An arginine on one of the target's helices is the landmark of this site, offering both a positive charge and a long stem to lean against. The target is an HTH merR-type domain-containing protein from Rhizobiaceae, possibly a single domain of it, and the binder is an antibody Fv. All structures and binding outcomes here are computed, not measured.

Target sequence: MSLTTAFIAELIRAANETDKLSPYEISRLLDRSIDTIRDMRRQTGIAGSHRSRDVVIDLQVASARARGLSAAEIRDVLLDAADIIRTLKIVLDGKE

Starting design: VH: QITLKESGPTLVKPTQTLTLTCTFSGFSLYSVLIRISWIRQPPGKALEWLASIDVYDEKFYNPSLKSRLTVTKDTSKNQVVLTMTNMDPVDTATYYCARQFTSTFDYWGQGTLVTVSS VL: DIQMTQSPSSLSTSVGDRVTITCRASQDISTHLAWYQQKPGKAPKLLIYDASKLESGVASRFSGSGSGTDFTFTISSLQPEDVATYFCQQHYTGSATFGQGTKLEIK

Co-folded model of the target and the binder:
């Protein structure tokens, strides 16, 4: 199992168990997601957005404010991260 | 069965560099929530976290000691290495390697006593 | 840094007694506090995490409570094998900090 595939699974598990993780652990998952998305964007050539709706900005805000987010908000942001990484992985795997 | 074991010198002279190796088994580094961590305990005193490393090679250091510490890993050997420079007699302690999962330390090595004296 | 202060520093009591140890954090750490047992010459053993959750395989006589800055660790009925040093650890931040410990002895 690739490290990226394991991480997608981890994000999905965390989204289903948000009340079992501390805000620090949530922030760690989100920060790793941001790094992963940025790395994969560089590898695939898919650019991020300059507009205020770039998902990476949403992930950064969620990471910084994890203590103040509801379980539902945390779940949604973790699933969004997993979906984007999965999409980028499909593109990356298609190139090689 | 999860195990961790520390190895390295037990006696170091002041100003020398300490290098300790942690060899672990029984688990894999596939989760960002797992770190291999170094913690020390001077005789009769509190535990002090030193450094940690995760699967993505991200490194975490105690801010008060960061300039003296380097942590690295060799995933193929299940080893994590701590280097601590400019040792002083106050650094005499038992040094532990531990698995950190969800920010707590659930498995510990037996520890190795490192004495710093001339 | 989040500083952890334990009390008492030592405690001597009888088998069967209820033991209470407290830990105070220098700032609000919500429920992210762990308790460890360390026997002489041995590595620490995790007993409790998230203030009140028992680690797998830990005896039910051990318990924890609290939130914010004030936390309590309890042994409901002290056993001879519980002689050890007990200490808390905040796991609220990535810079783990530990209490100084409470040495527990039997009279």
């Amino acid at each position: 199992m690739s490290l990226t595939t394991a991480f997608i699974a981890e994000l999905i598990r965390a989204a289903n168990e948000t009340d079992k993780l501390s805000p620090y652990e949530i922030s760690r998952l989100l920060d790793r997601s941001i790094d992963t998305i940025r790395d994969m964007r560089r590898q695939t050539g898919i650019a991020g957005s300059h507009r205020s709706r770039d998902v990476v900005i949403d992930l950064q805000v969620a990471s910084a404010r994890a203590r103040g987010l509801s379980a539902a908000e945390i779940r949604d942001v973790l699933l969004d991260a997993a979906d984007i990484i999965r999409t980028l992985k499909i593109v990356l795997d298609g190139k090689e | 069965q999860i195990t961790l074991k520390e190895s390295g010198p037990t006696l170091v002279k002041p100003t020398q560099t300490l290098t300790l190796t942690c060899t672990f088994s029984g688990f894999s580094l596939y989760s960002v929530l797992i770190r291999i961590s170094w913690i020390r305990q001077p005789p009769g005193k509190a535990l002090e976290w030193l450094a940690s490393i995760d699967v993505y090679d991200e490194k975490f250091y105690n801010p008060s000691l960061k300039s003296r510490l380097t942590v690295t890993k060799d995933t193929s050997k299940n080893q994590v290495v701590l280097t601590m420079t400019n040792m002083d007699p106050v650094d005499t302690a038992t040094y532990y390697c531990a698995r950190q999962f969800t920010s707590t330390f659930d498995y510990w090595g037996q520890g190795t006593l490192v004495t710093v004296s001339s | 840094d989040i500083q952890m202060t334990q009390s008492p520093s030592s405690l001597s009591t009888s088998v069967g007694d209820r033991v209470t140890i407290t830990c105070r954090a220098s700032q609000d750490i919500s429920t992210h506090l762990a308790w460890y047992q360390q026997k002489p010459g041995k590595a620490p053993k995790l007993l409790i995490y998230d203030a009140s959750k028992l680690e797998s395989g830990v005896a039910s006589r051990f318990s924890g409570s609290g939130s914010g800055t004030d936390f309590t660790f309890t042994i409901s009925s002290l056993q001879p094998e519980d002689v050890a040093t007990y200490f808390c650890q905040q796991h609220y931040t990535g810079s783990a900090t530990f209490g100084q410990g409470t040495k527990l002895e039997i009279k």

Numbering is sequential along each chain. The landmark, target Arg28, starts out in salt bridges with heavy-chain Asp54 and Glu58 of CDR-H2. CDR-H1 meets target Glu10, CDR-H3 lies beside target Glu25, and the light chain reaches target Ser22 and Arg67.

## Round 1

What do heavy-chain S103G and light-chain G94P do to the starting design?

Prediction: The variant is predicted to bind more weakly. Both original residues graze target Tyr24, and the serine also brushes target Glu25. The variant cannot be placed reliably. Glycine loosens a backbone and proline restricts it, so altered loop shapes may be responsible.

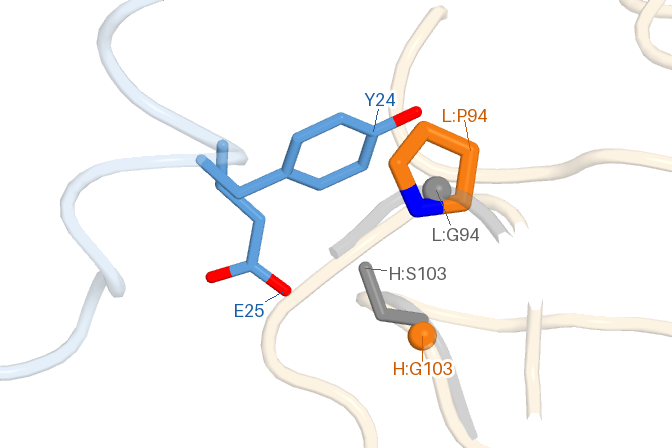
Heavy-chain S103G and light-chain G94P are overlaid on the earlier pose, with old side chains gray, new ones orange, and target Tyr24 and Glu25 blue. Only one of the repeated predictions is pictured each time, with dashes for its possible hydrogen bonds; only those that persist from model to model count as bonds in the text.

## Round 2

How does heavy-chain F60H fare alongside heavy-chain T102S?

Prediction: Predicted affinity falls. Heavy-chain Phe60 rests against target Arg28, and heavy-chain Thr102 against target Glu25. The new contacts are uncertain, but both replacements offer less nonpolar surface to those side chains' stems.

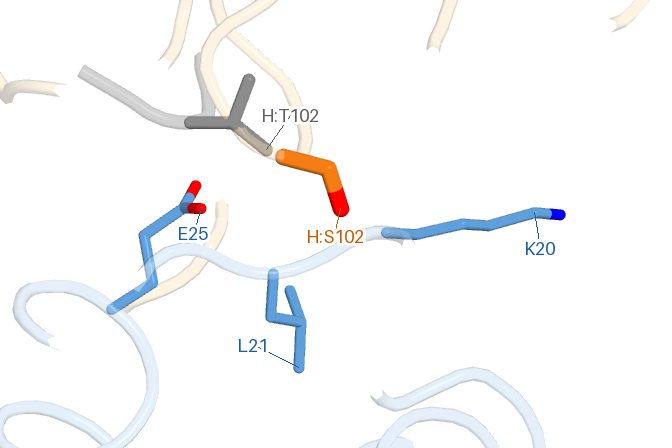
Heavy-chain T102S is shown with target Lys20, Leu21 and Glu25.

## Round 3

What follows from heavy-chain S31D, L33K and Y56F?

Prediction: The set is predicted to diminish binding. Originally, the serine hydrogen-bonds to target Glu10, the leucine touches target Glu25, and the tyrosine lies against target Leu3 and Arg32. No dependable arrangement emerges afterward. Repulsion between the new aspartate and target Glu10 is one possible cause.

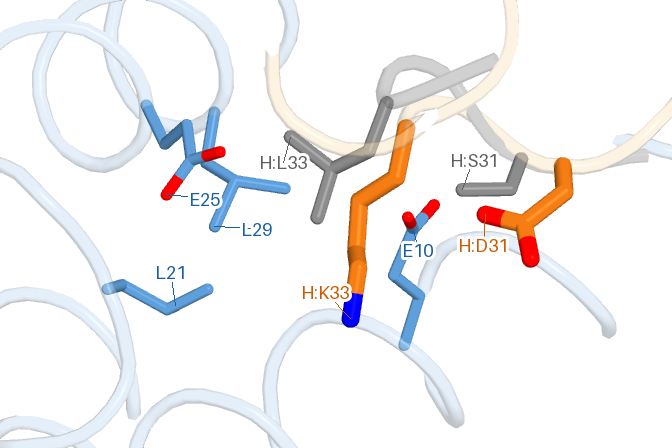
Heavy-chain L33K and S31D are overlaid on the earlier pose near target Glu10, Glu25 and Leu29.

## Round 4

How do the aromatic substitutions heavy-chain R35W and T102Y affect binding?

Prediction: This design is less likely to bind, by the model. Heavy-chain Arg35 hydrogen-bonds to target Tyr24 despite sitting near the like-charged target Arg28, while heavy-chain Thr102 meets target Glu25. Where the rings settle is unresolved; their bulk may outweigh any relief from repulsion.

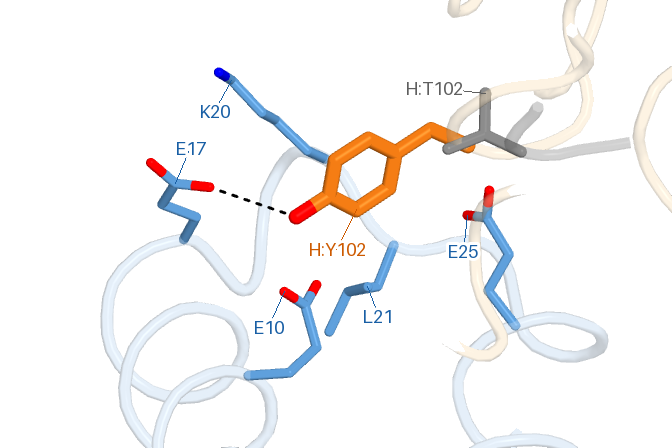
Heavy-chain T102Y appears among target Glu17, Lys20, Leu21 and Glu25.

## Round 5

What happens with heavy-chain L33I and S103N?

Prediction: The pair is predicted to be damaging. Both original residues touch target Glu25, the serine only faintly. Isoleucine branches nearer the backbone and asparagine needs more room, but without a trustworthy structure the contacts do not explain the loss.

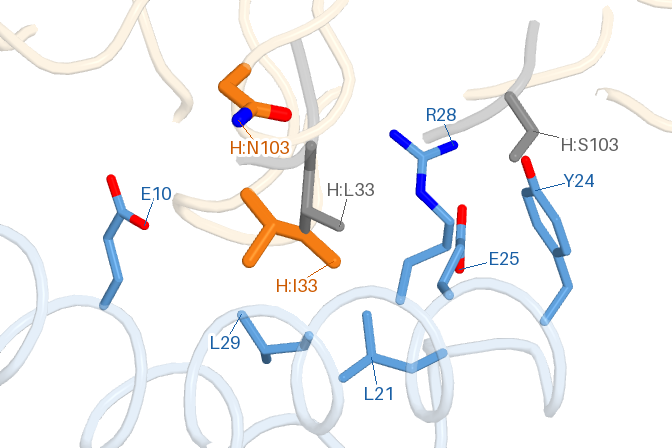
Heavy-chain L33I and S103N are drawn with target Tyr24, Glu25 and Leu29.

## Round 6

Where do heavy-chain E58D and light-chain G94S lead?

Prediction: Binding is predicted to weaken, so the starting design remains the running best. Heavy-chain Glu58 forms salt bridges with target Arg28 and Arg32, though near the like-charged target Asp35; light-chain Gly94 skims target Tyr24. The new geometry is unclear, but the shorter aspartate may reach the arginines less easily.

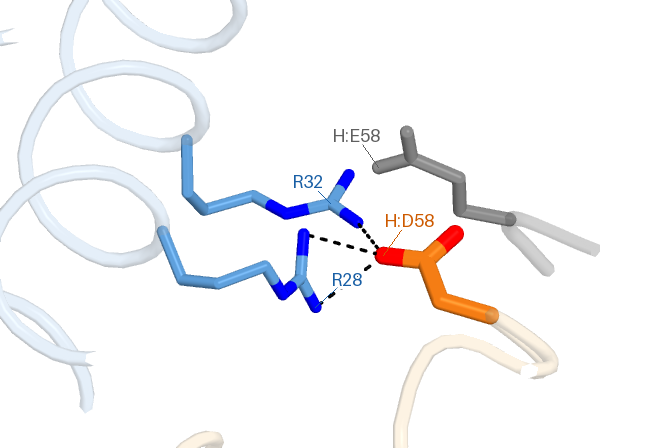
Heavy-chain E58D is shown beside target Arg28 and Arg32.

## Round 7

What comes of heavy-chain Y30L and V32L, both in CDR-H1?

Prediction: The variant is predicted to bind far more tightly and becomes the running best. Heavy-chain Leu32 keeps valine's backbone hydrogen bond to target Glu10 and its contacts with target Leu29 and Arg32. It adds packing and a backbone hydrogen bond with target Arg28, which in turn loses its contacts with heavy-chain Glu58 and Phe60.

Heavy-chain position 30 only grazes target Leu3 and Ala6, before and after. A fuller fit by the longer heavy-chain Leu32 is therefore a plausible explanation, although neither substitution is tested alone.

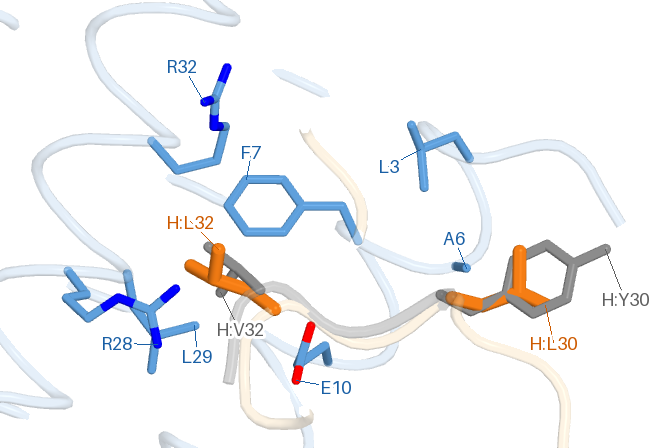
Heavy-chain V32L and Y30L appear with target Leu3, Glu10, Arg28, Leu29 and Arg32.

## Round 8

How does this running best respond to light-chain H32F and G94E?

Prediction: The pair is predicted to be tolerated, with binding about unchanged, and is not carried forward. Phenylalanine extends histidine's contact with target Ser22 to the neighbouring Leu21 and Pro23, and glutamate settles against target Tyr24. Some heavy-chain packing is gained too, but hydrogen bonds from heavy-chain Leu32 to target Arg28 and from heavy-chain Arg35 to target Tyr24 disappear. Gains and losses may cancel.

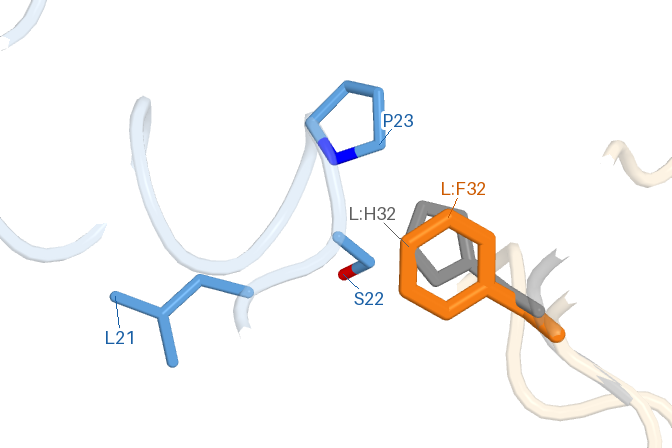
Light-chain H32F is drawn beside target Leu21, Ser22 and Pro23.

## Round 9

What is the effect of heavy-chain L32V and T102S with light-chain G94E?

Prediction: Predicted affinity falls sharply. Heavy-chain Leu32 nestles against target Arg28, Leu29 and Arg32, whereas the other replaced residues hardly meet the target. No reliable complex results, but shortening the leucine is a reasonable suspect.

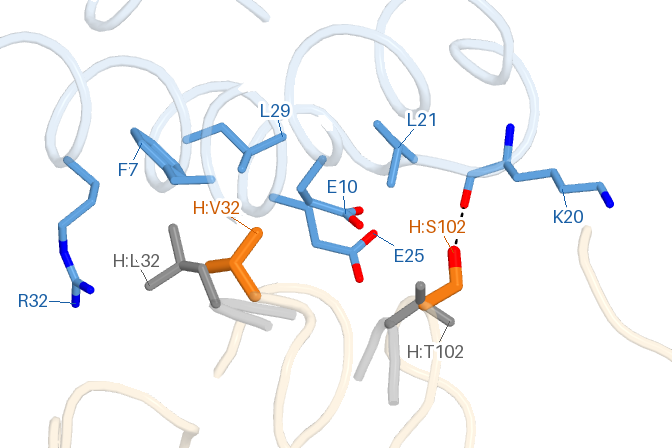
Heavy-chain L32V and T102S are shown with target Glu10, Leu21, Glu25, Leu29 and Arg32.

## Round 10

How do heavy-chain L32M and S103R fare with light-chain Y92E?

Prediction: By the model, this variant is much less likely to bind. Besides the leucine's packing, it puts at risk hydrogen bonds from heavy-chain Ser103 to target Glu25 and from light-chain Tyr92 to target Arg67. The new charges look complementary to those partners, yet no convincing fit appears, suggesting that shape matters as well as charge.

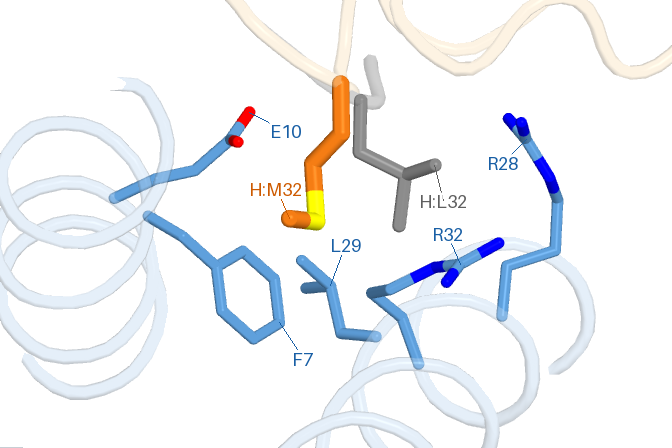
Heavy-chain L32M is overlaid on the earlier pose among target Phe7, Arg28, Leu29 and Arg32.

## Round 11

What about heavy-chain L32V and S103G with light-chain G94M?

Prediction: Much weaker binding is predicted. Valine shortens the side chain facing target Leu29, glycine removes the hydroxyl bonded to target Glu25, and methionine adds bulk near target Tyr24. With the binding mode unresolved, any of these could contribute.

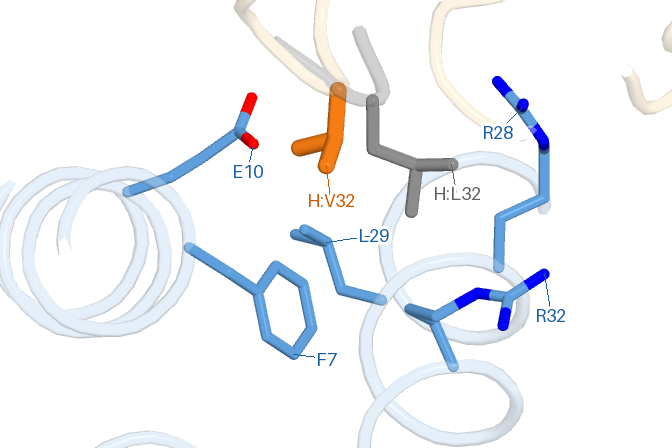
Heavy-chain L32V is overlaid on the earlier pose beside target Glu10, Arg28 and Leu29.

## Round 12

What do heavy-chain S31L and T102R do together with light-chain H32F?

Prediction: They are predicted to boost binding greatly, and all enter the running best. Heavy-chain Arg102 forms a salt bridge with target Glu17 and lies along target Leu21, which threonine only brushes in the previous best. Arginine's long stem and charged tip seem suited to a hydrophobic patch beside an acid.

Heavy-chain Leu31 trades serine's hydrogen bond to target Glu10 for packing, light-chain Phe32 spreads from target Ser22 to Lys20 and Leu21, and heavy-chain Leu32 gains contact with target Phe7. The credit belongs to the set.

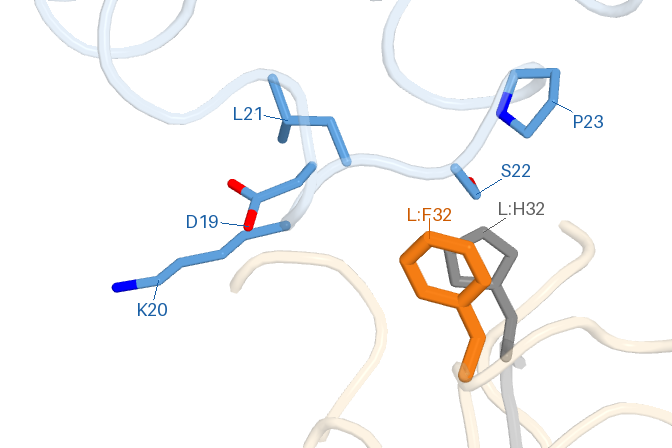
Light-chain H32F appears with target Asp19 through Pro23.

## Round 13

What results from heavy-chain S28E with the reversal light-chain F32H?

Prediction: Predicted affinity rises, making this the running best. Histidine retains only the contact with target Ser22, and heavy-chain position 28 has no lasting target contact in either form. Meanwhile, target Arg28 regains its salt bridge with heavy-chain Glu58 and its packing with heavy-chain Phe60, losing its bond to the heavy-chain Leu32 backbone. That shift may help, but the substituted residues' own contacts do not explain the gain.

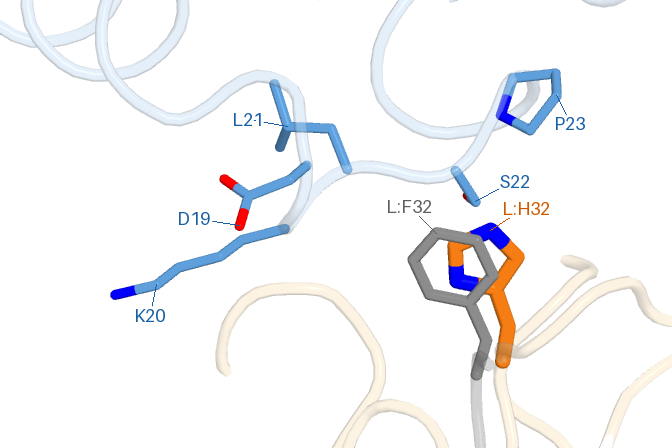
Light-chain F32H is shown with target Asp19 through Pro23.

## Round 14

How do heavy-chain R102K and S103R play out in CDR-H3?

Prediction: The pair is predicted to be severely damaging. In the running best, heavy-chain Arg102 pairs with target Glu17, and heavy-chain Ser103 bonds to target Glu25 through backbone and side chain. The variant's placement is uncertain. Lysine may not reproduce arginine's geometry, and arginine may be too large for serine's place.

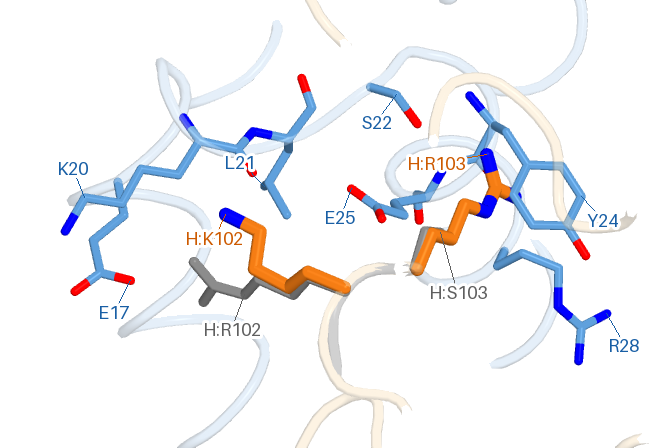
Heavy-chain R102K and S103R are overlaid on the earlier pose near target Glu17, Leu21 and Glu25.

## Round 15

What happens with heavy-chain L32E and L33Y plus light-chain G94V?

Prediction: Modelled affinity drops steeply, and the running best stands. Both leucines contact target Leu29 and hydrogen-bond to target Glu10 through their backbones, while the glycine skims target Tyr24. No credible structure shows the replacements' contacts, but glutamate may be costly to bury, and tyrosine or valine may crowd its surroundings.

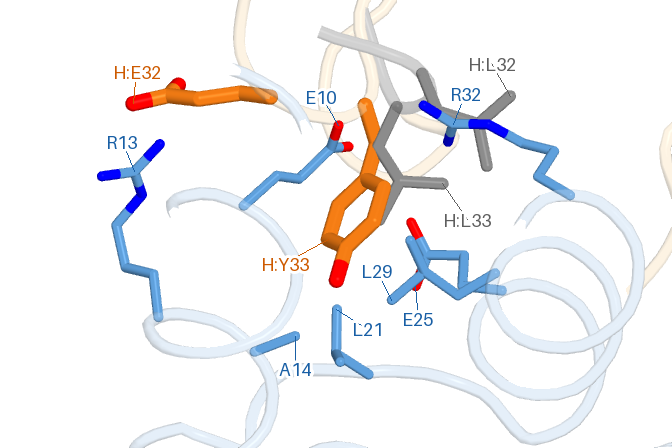
Heavy-chain L33Y and L32E are drawn with target Glu10, Glu25, Leu29 and Arg32.

## What the target favors

The overall best comes from round 13 and is predicted to bind far more tightly than the start. It carries heavy-chain S28E, Y30L, S31L, V32L and T102R, with the original light chain.

Final design: VH: QITLKESGPTLVKPTQTLTLTCTFSGFELLLLLIRISWIRQPPGKALEWLASIDVYDEKFYNPSLKSRLTVTKDTSKNQVVLTMTNMDPVDTATYYCARQFRSTFDYWGQGTLVTVSS VL: DIQMTQSPSSLSTSVGDRVTITCRASQDISTHLAWYQQKPGKAPKLLIYDASKLESGVASRFSGSGSGTDFTFTISSLQPEDVATYFCQQHYTGSATFGQGTKLEIK

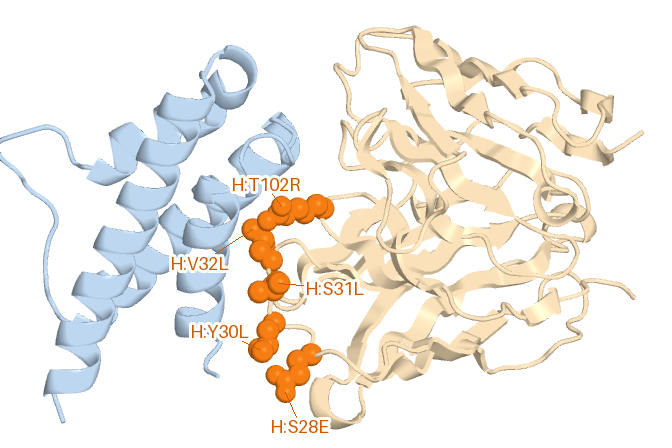
The final complex shows the target in pale blue, the binder in pale orange, and side chains that differ from the start as orange spheres.

The predictions favor leucines at heavy-chain positions 31 to 33, covering target Phe7 and Leu29 and nearby side-chain stems while the loop's backbone bonds to target Glu10. Around target Arg28, they favor the acidic heavy-chain Asp54 and Glu58 and the aromatic Phe60, with heavy-chain Val55 and Tyr56 covering target Leu3. In CDR-H3, the preferred pairing is a long, positive Arg102 for target Glu17 and a small, polar Ser103 for target Glu25. Light-chain Lys53 adds a salt bridge to target Asp19, and light-chain Tyr92 a hydrogen bond to target Arg67.

Because substitutions come in groups, the cautions are inferences. The predictions disfavor combinations that put valine, methionine or glutamate in place of heavy-chain Leu32, or that replace heavy-chain Leu33 or Ser103, and no variant replacing light-chain Gly94 comes out ahead. Extra contact or a matching charge appears to help only when the side chain also fits.